Side-chain replacements in a nanobody designed against a DUF503 family protein

The target is a bacterial DUF503 family protein.

Target sequence: MVFSLGRIALYLREKPPSLKEKRRVVKSLKDRIRARFNVSISEVDNQDLRHRATLGIALVCSDRKQAQTISDRIVEFIREAKKVEIIEHDFIIENY

Starting nanobody, numbered sequentially along the chain: EVQLVESGGGLVQAGGSLRLSCVASGITVDTGILAWYRQPPGNERDWVATIIGEKLFYADSVKGRFTVSRDNAKNTLYLQMNSLEPEDTATYYCWDFVHRIWGQGTLVTVSS

Structure prediction before any mutation:
Amino acid sequence: MVFSLGRIALYLREKPPSLKEKRRVVKSLKDRIRARFNVSISEVDNQDLRHRATLGIALVCSDRKQAQTISDRIVEFIREAKKVEIIEHDFIIENY
Amino acid sequence: EVQLVESGGGLVQAGGSLRLSCVASGITVDTGILAWYRQPPGNERDWVATIIGEKLFYADSVKGRFTVSRDNAKNTLYLQMNSLEPEDTATYYCWDFVHRIWGQGTLVTVSS
């Protein structure tokens, strides 16, 4: 068994007028990711910033190659989103 | 500023138990992505366990012997280590994945 743990730091291209509006943007992105990928996803940092969000993503797979492929697809999916830009991303894969 | 401070290491006989603590500041352990790593003498740092929300992941070498838990009131992550073996001898580190911050480590020595 393998797990992949991802950290994706995001910049919101148009600063929302409030934290409430920021949370709507982030929730929409999380919902779209969950609809497409079998992952756990949460905002894990920058919750009090209107222009930043850091997503934590976790998934389990049978092998390392599949975990890498799914992690890469998630990054590409986010890159296609209009409202956010990836500042940095990092995935680790561990056998458990 | 994120800081992690490990404690609870020491000398213990094989078959014994220890509980390590990692006191966090600048983050909340409740929502953090936190891990335990260990570095045996003269070797590279090895992954031990990770906690993400309510999910726990353990390396094969420690499954059934080690348990990770949180105390949110004390903002502390724990590693309960049971049935210790000499191969568990290492400096144990707490790690915050999100901020890439390591603690200073706590030494565990398991004697036969």

Every gain, loss or neutral effect described here is an estimate from computation, as is every structure, and none has been measured.

(1) V98Y, in CDR3 of the nanobody, ranks far lower than the starting design, which remains the parent. V98 rests against target V44 and D45, whereas the tyrosine variant cannot be placed reliably on the target. A large aromatic ring is probably more than this site can accommodate.

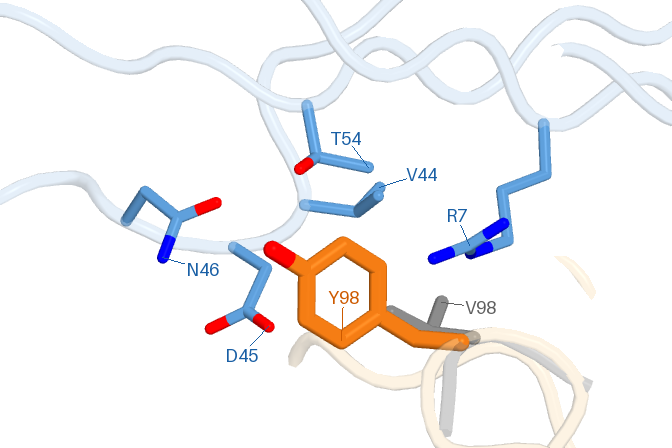
V98Y, laid onto the parent's pose near target R7, V44 and D45, with the old side chain in gray, the new one in orange and target residues in blue. Here and below, any dashes link polar atoms that lie close in one sampled model; only those that persist from model to model count as bonds in the text.

(2) For R100Y, also in CDR3, the predicted effect is negative. The parent's arginine forms salt bridges with target E88 and D90, despite lying near the like-charged target R7. The variant's binding mode is uncertain, but losing the positive charge plausibly costs more than is gained by relieving that repulsion.

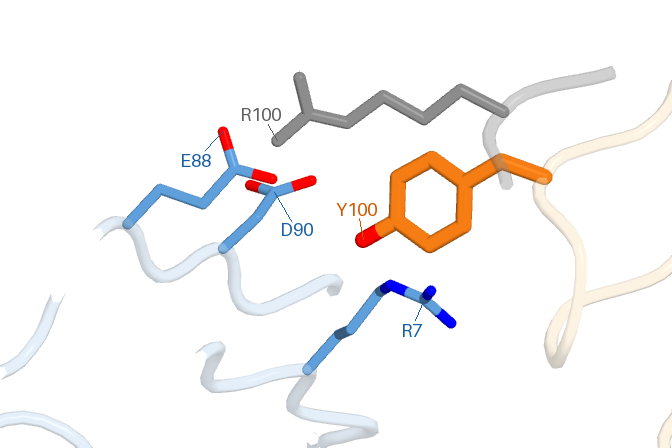
R100Y with target R7, E88 and D90.

(3) R100H is expected to reduce affinity, and no dependable model of its complex emerges. Histidine is shorter than arginine and mostly uncharged at neutral pH, making it an unlikely substitute opposite target E88 and D90. Both replacements suggest a need for a long, cationic side chain, and R100 stays.

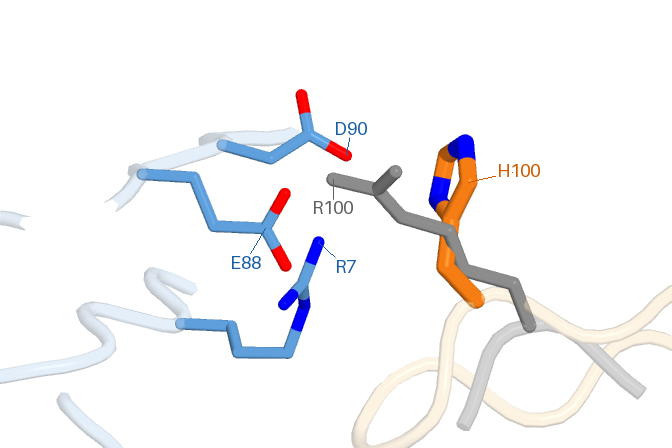
R100H beside target R7, E88 and D90.

(4) With I33G, in CDR1, the modelled interface deteriorates. The isoleucine lies against target L5 and V44, two nonpolar strand residues, while the glycine variant has no well-defined placement. Removing the side chain presumably leaves this hydrophobic patch uncovered and may also loosen the loop.

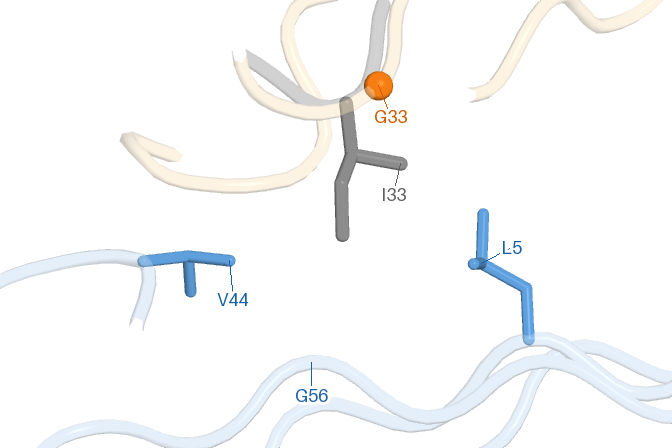
I33G with target L5, V44 and G56.

(5) V98Q ranks lower than the parent. Valine's contacts with target V44 and D45 give way to an uncertain binding mode. Glutamine is longer, more flexible and more polar, and may be a poor match for a site occupied by a compact side chain.

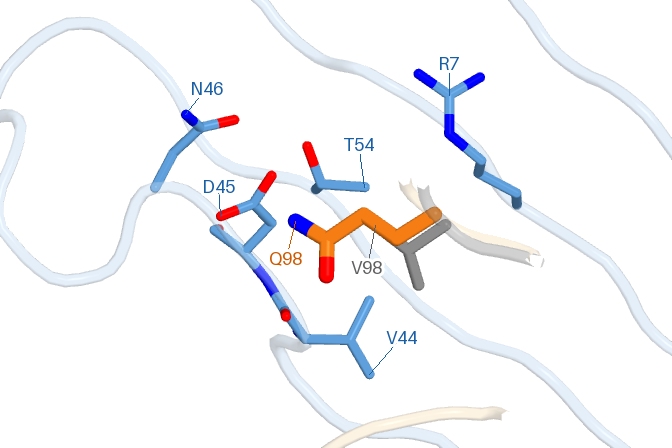
V98Q, superposed on the parent's pose, near target R7, V44 and D45.

(6) The CDR3 variant F97A is predicted to bind worse. The parent's phenyl ring spreads across target L5, G6, R7 and I92, touching neighboring parts of the strand surface. The alanine variant cannot be positioned with confidence, consistent with a methyl group being too small to cover that area.

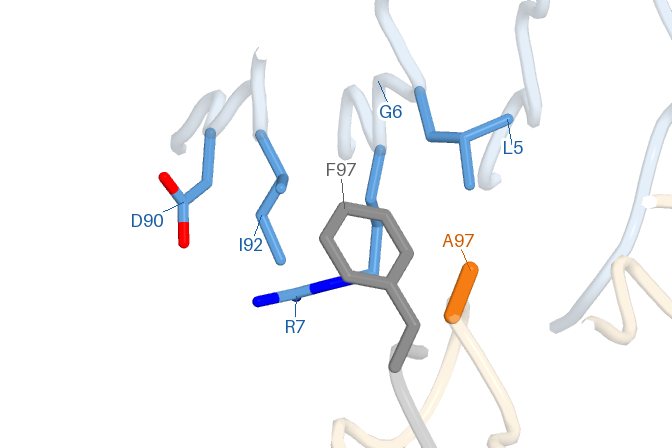
F97A with target L5, G6, R7, D90 and I92.

(7) I52A, in CDR2, leaves the ranking essentially unchanged and is not retained. Isoleucine contacts target L5, and alanine only grazes it. That contact apparently contributes little in this parent, perhaps because nanobody I33 and F97 also cover L5.

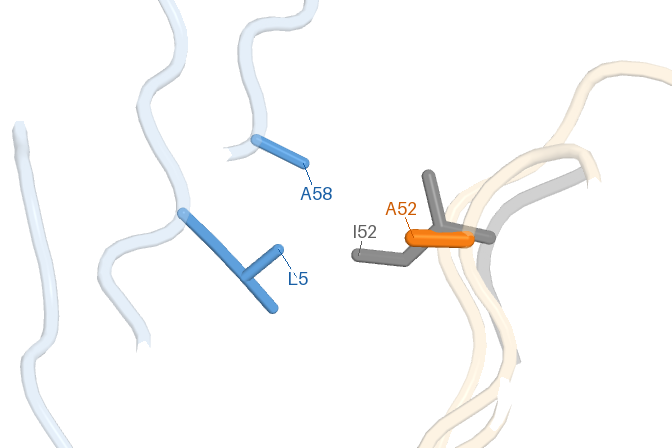
I52A near target L5 and A58.

(8) The predicted effect of V98A is negative. Alanine lacks the two branches with which valine meets target V44 and D45, and the resulting complex is poorly defined. Since larger residues also rank lower, the position seems to call for a particular size and shape.

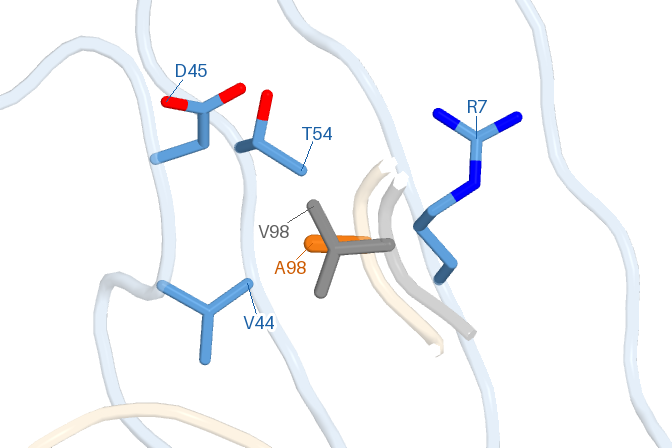
V98A with target R7, V44, D45 and T54.

(9) With K55Q, in CDR2, the modelled interface improves. Lysine makes only marginal contact with target S40, whereas glutamine forms a hydrogen bond to it. A neutral amide suits a serine partner, although the gain could also come from removing the lysine's charge. This variant becomes the parent.

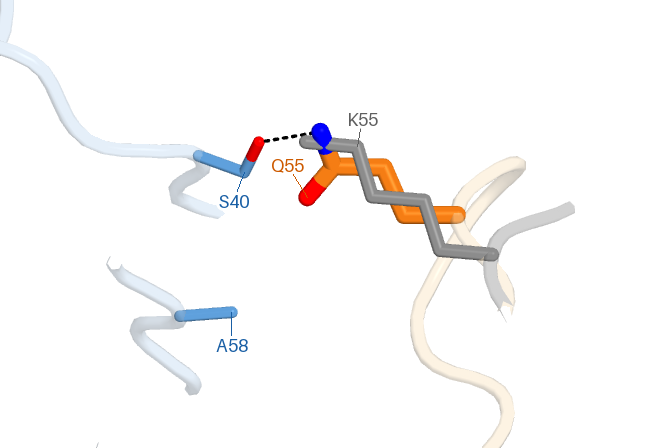
K55Q with target S40 and A58.

(10) T31F, in CDR1, is expected to enhance affinity substantially. Threonine merely brushes target E43, V44 and Q47, while phenylalanine settles against Q47, in a target loop. Elsewhere, nanobody T50 gains contact with target L5, and nanobody I52 with target V44. The hydrogen bond from nanobody Q55 to target S40 is lost, as is the contact of nanobody F57 with target Y96. The gain may reflect both the ring's broad surface against the glutamine and closer seating on the nonpolar patch. The new parent carries T31F and K55Q.

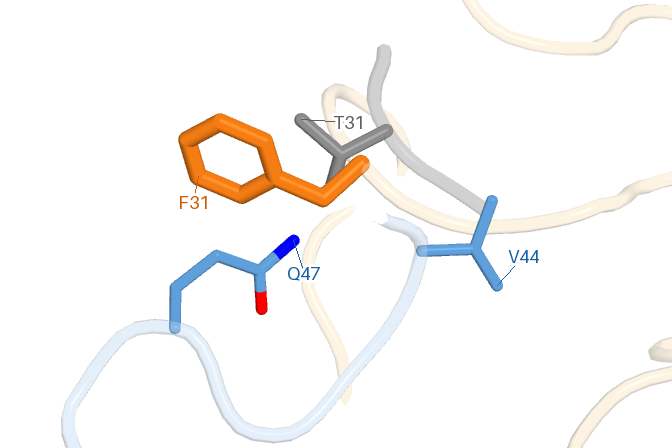
T31F with target V44 and Q47.

(11) I33K is predicted to bind much worse than this parent. The isoleucine's contacts with target L5 and V44 are replaced by an unreliable placement. Burying a charged amine against these hydrocarbon side chains is probably costly, and together with I33G this points to a need for nonpolar bulk.

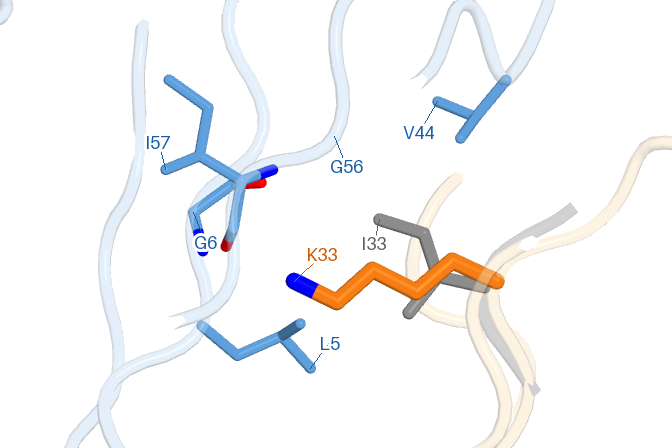
I33K, laid onto the parent's pose, near target L5, V44 and G56.

(12) G32P, in CDR1, has a strongly negative predicted effect. Glycine only skims target V44, and proline makes no consistent contact, but the neighbors shift. Nanobody F31 moves from target Q47 to S42, nanobody I33 loses target V44, and framework Y37 loses target E94. Nanobody I52 picks up target L5 and A58, evidently without compensating. Proline's constrained backbone may prevent the loop from presenting F31 and I33 as it does in the parent.

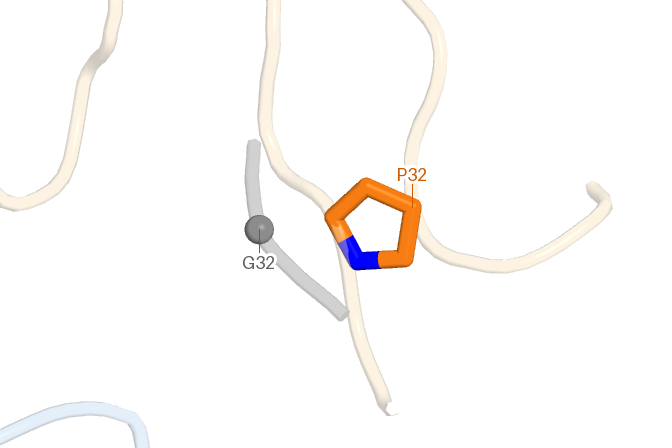
G32P, with the parent laid onto the variant's pose and no target residue close enough to be drawn.

(13) V98I ranks far lower. In the present parent, valine touches target R7 as well as V44 and D45, whereas the isoleucine variant has no trustworthy binding mode. The two residues differ by a single methylene group, suggesting that the site has very little spare room.

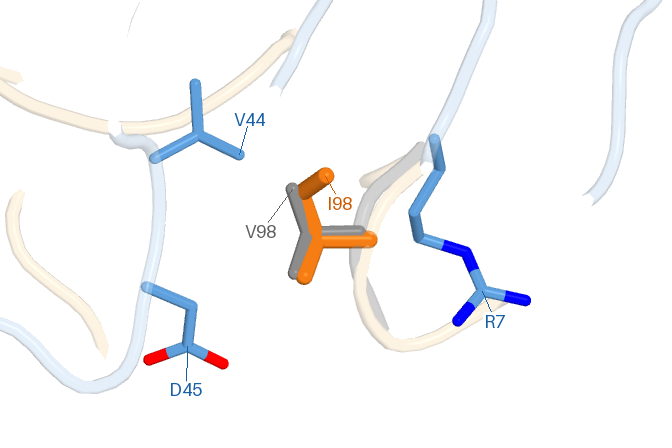
V98I with target R7, V44 and D45.

(14) For Q55E, the predicted effect is neutral, and Q55 is kept. Glutamine now only grazes target S40, while glutamate lies against it and forms a hydrogen bond. Framework K63 meanwhile loses contact with target Y96. These changes may cancel, or the bond to S40 may matter little, in which case the earlier gain from K55Q could owe more to removing lysine.

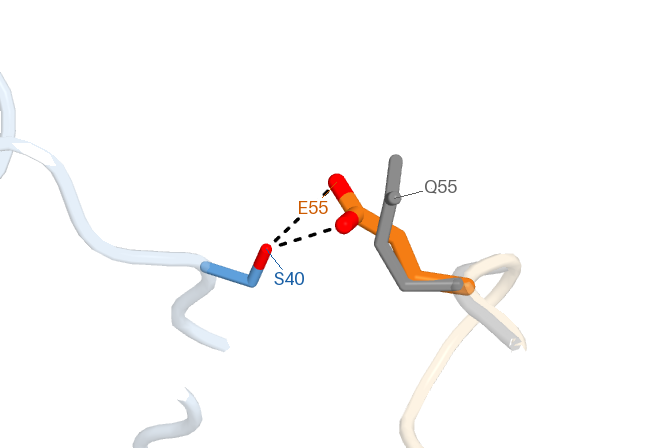
Q55E beside target S40.

(15) I52L is predicted to bind better. Isoleucine contacts target V44, G56 and I57, whereas leucine gives up V44, keeps the other two and adds S40, S42 and A58. In the framework, D60 now touches target Y96, and K63 exchanges its packing contact with Y96 for a hydrogen bond. Nanobody F57 loses target V60. Leucine branches farther from the backbone, which may let it cover more of these strands, reaching surface that neither isoleucine nor alanine exploits. The replacement joins T31F and K55Q in the parent.

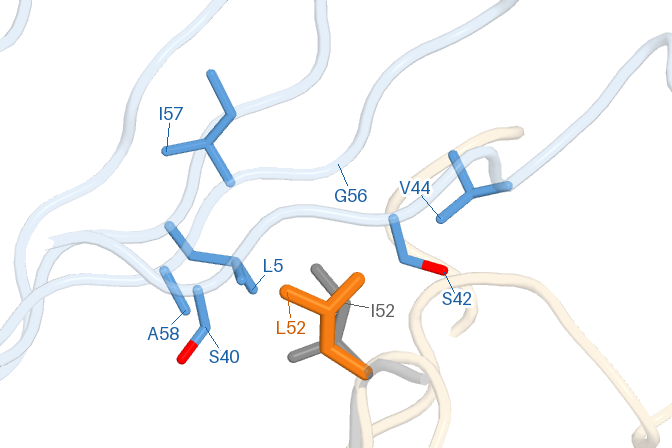
I52L with target S40, S42, V44, G56, I57 and A58.

(16) V98T ranks about level with the parent and is not adopted. Valine touches target V44 and D45, and threonine retains only the D45 contact. Threonine closely matches valine in size and branching, so its tolerance, set against the results for alanine, glutamine, isoleucine and tyrosine, suggests that shape matters more here than hydrophobicity.

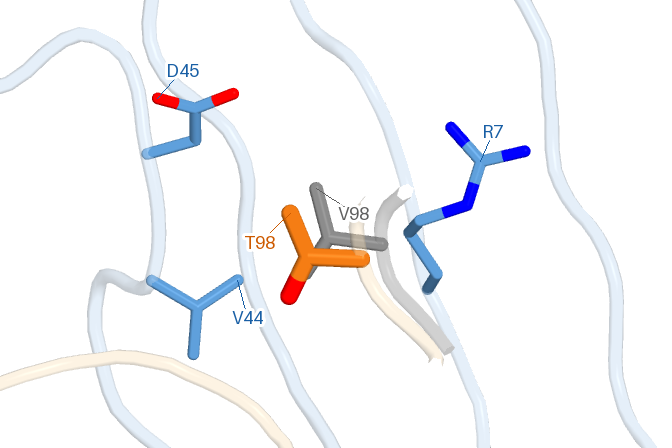
V98T with target R7, V44 and D45.

The best design overall carries T31F, I52L and K55Q. It ranks far higher than the starting nanobody, and its interface is predicted with confidence.

Final sequence: EVQLVESGGGLVQAGGSLRLSCVASGITVDFGILAWYRQPPGNERDWVATILGEQLFYADSVKGRFTVSRDNAKNTLYLQMNSLEPEDTATYYCWDFVHRIWGQGTLVTVSS

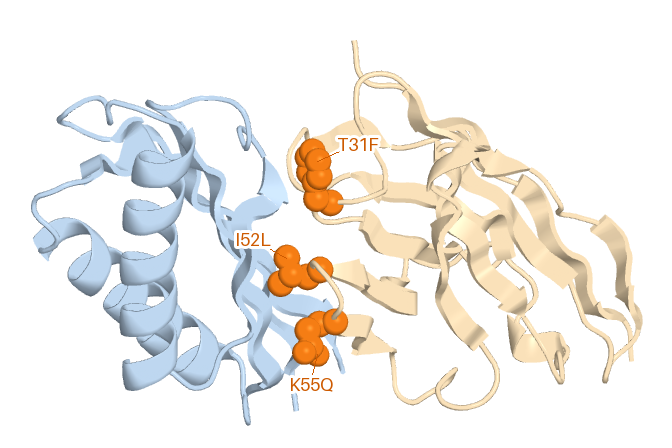
The final complex, with the target in pale blue, the nanobody in pale orange and the side chains that differ from the start as orange spheres.

The predictions favor a binder that covers the target's strand surface with well-fitted nonpolar side chains. Nanobody position 33 calls for an aliphatic residue over target L5 and V44, and position 97 for a large ring across target L5, G6, R7 and I92. Leucine is preferred at 52, spanning target S40, S42 and G56 to A58, and phenylalanine at 31, against target Q47. Position 98 favors the small, branched shape of valine or threonine beside target D45, and position 100 an arginine paired with target D90. At 55, near target S40, glutamine is preferred to lysine, and glutamate does about as well as glutamine.

The final model also places nanobody W47, T50 and F57 on target F3, and nanobody W95 on target I92. Hydrogen bonds link nanobody Y37, K63 and H99 to target E94, Y96 and D45, respectively, though none of these positions is tested by replacement. The predictions argue against proline at nanobody position 32, glycine or lysine at 33, truncating the ring at 97, side chains larger or smaller than the valine shape at 98, and giving up the positive charge at 100.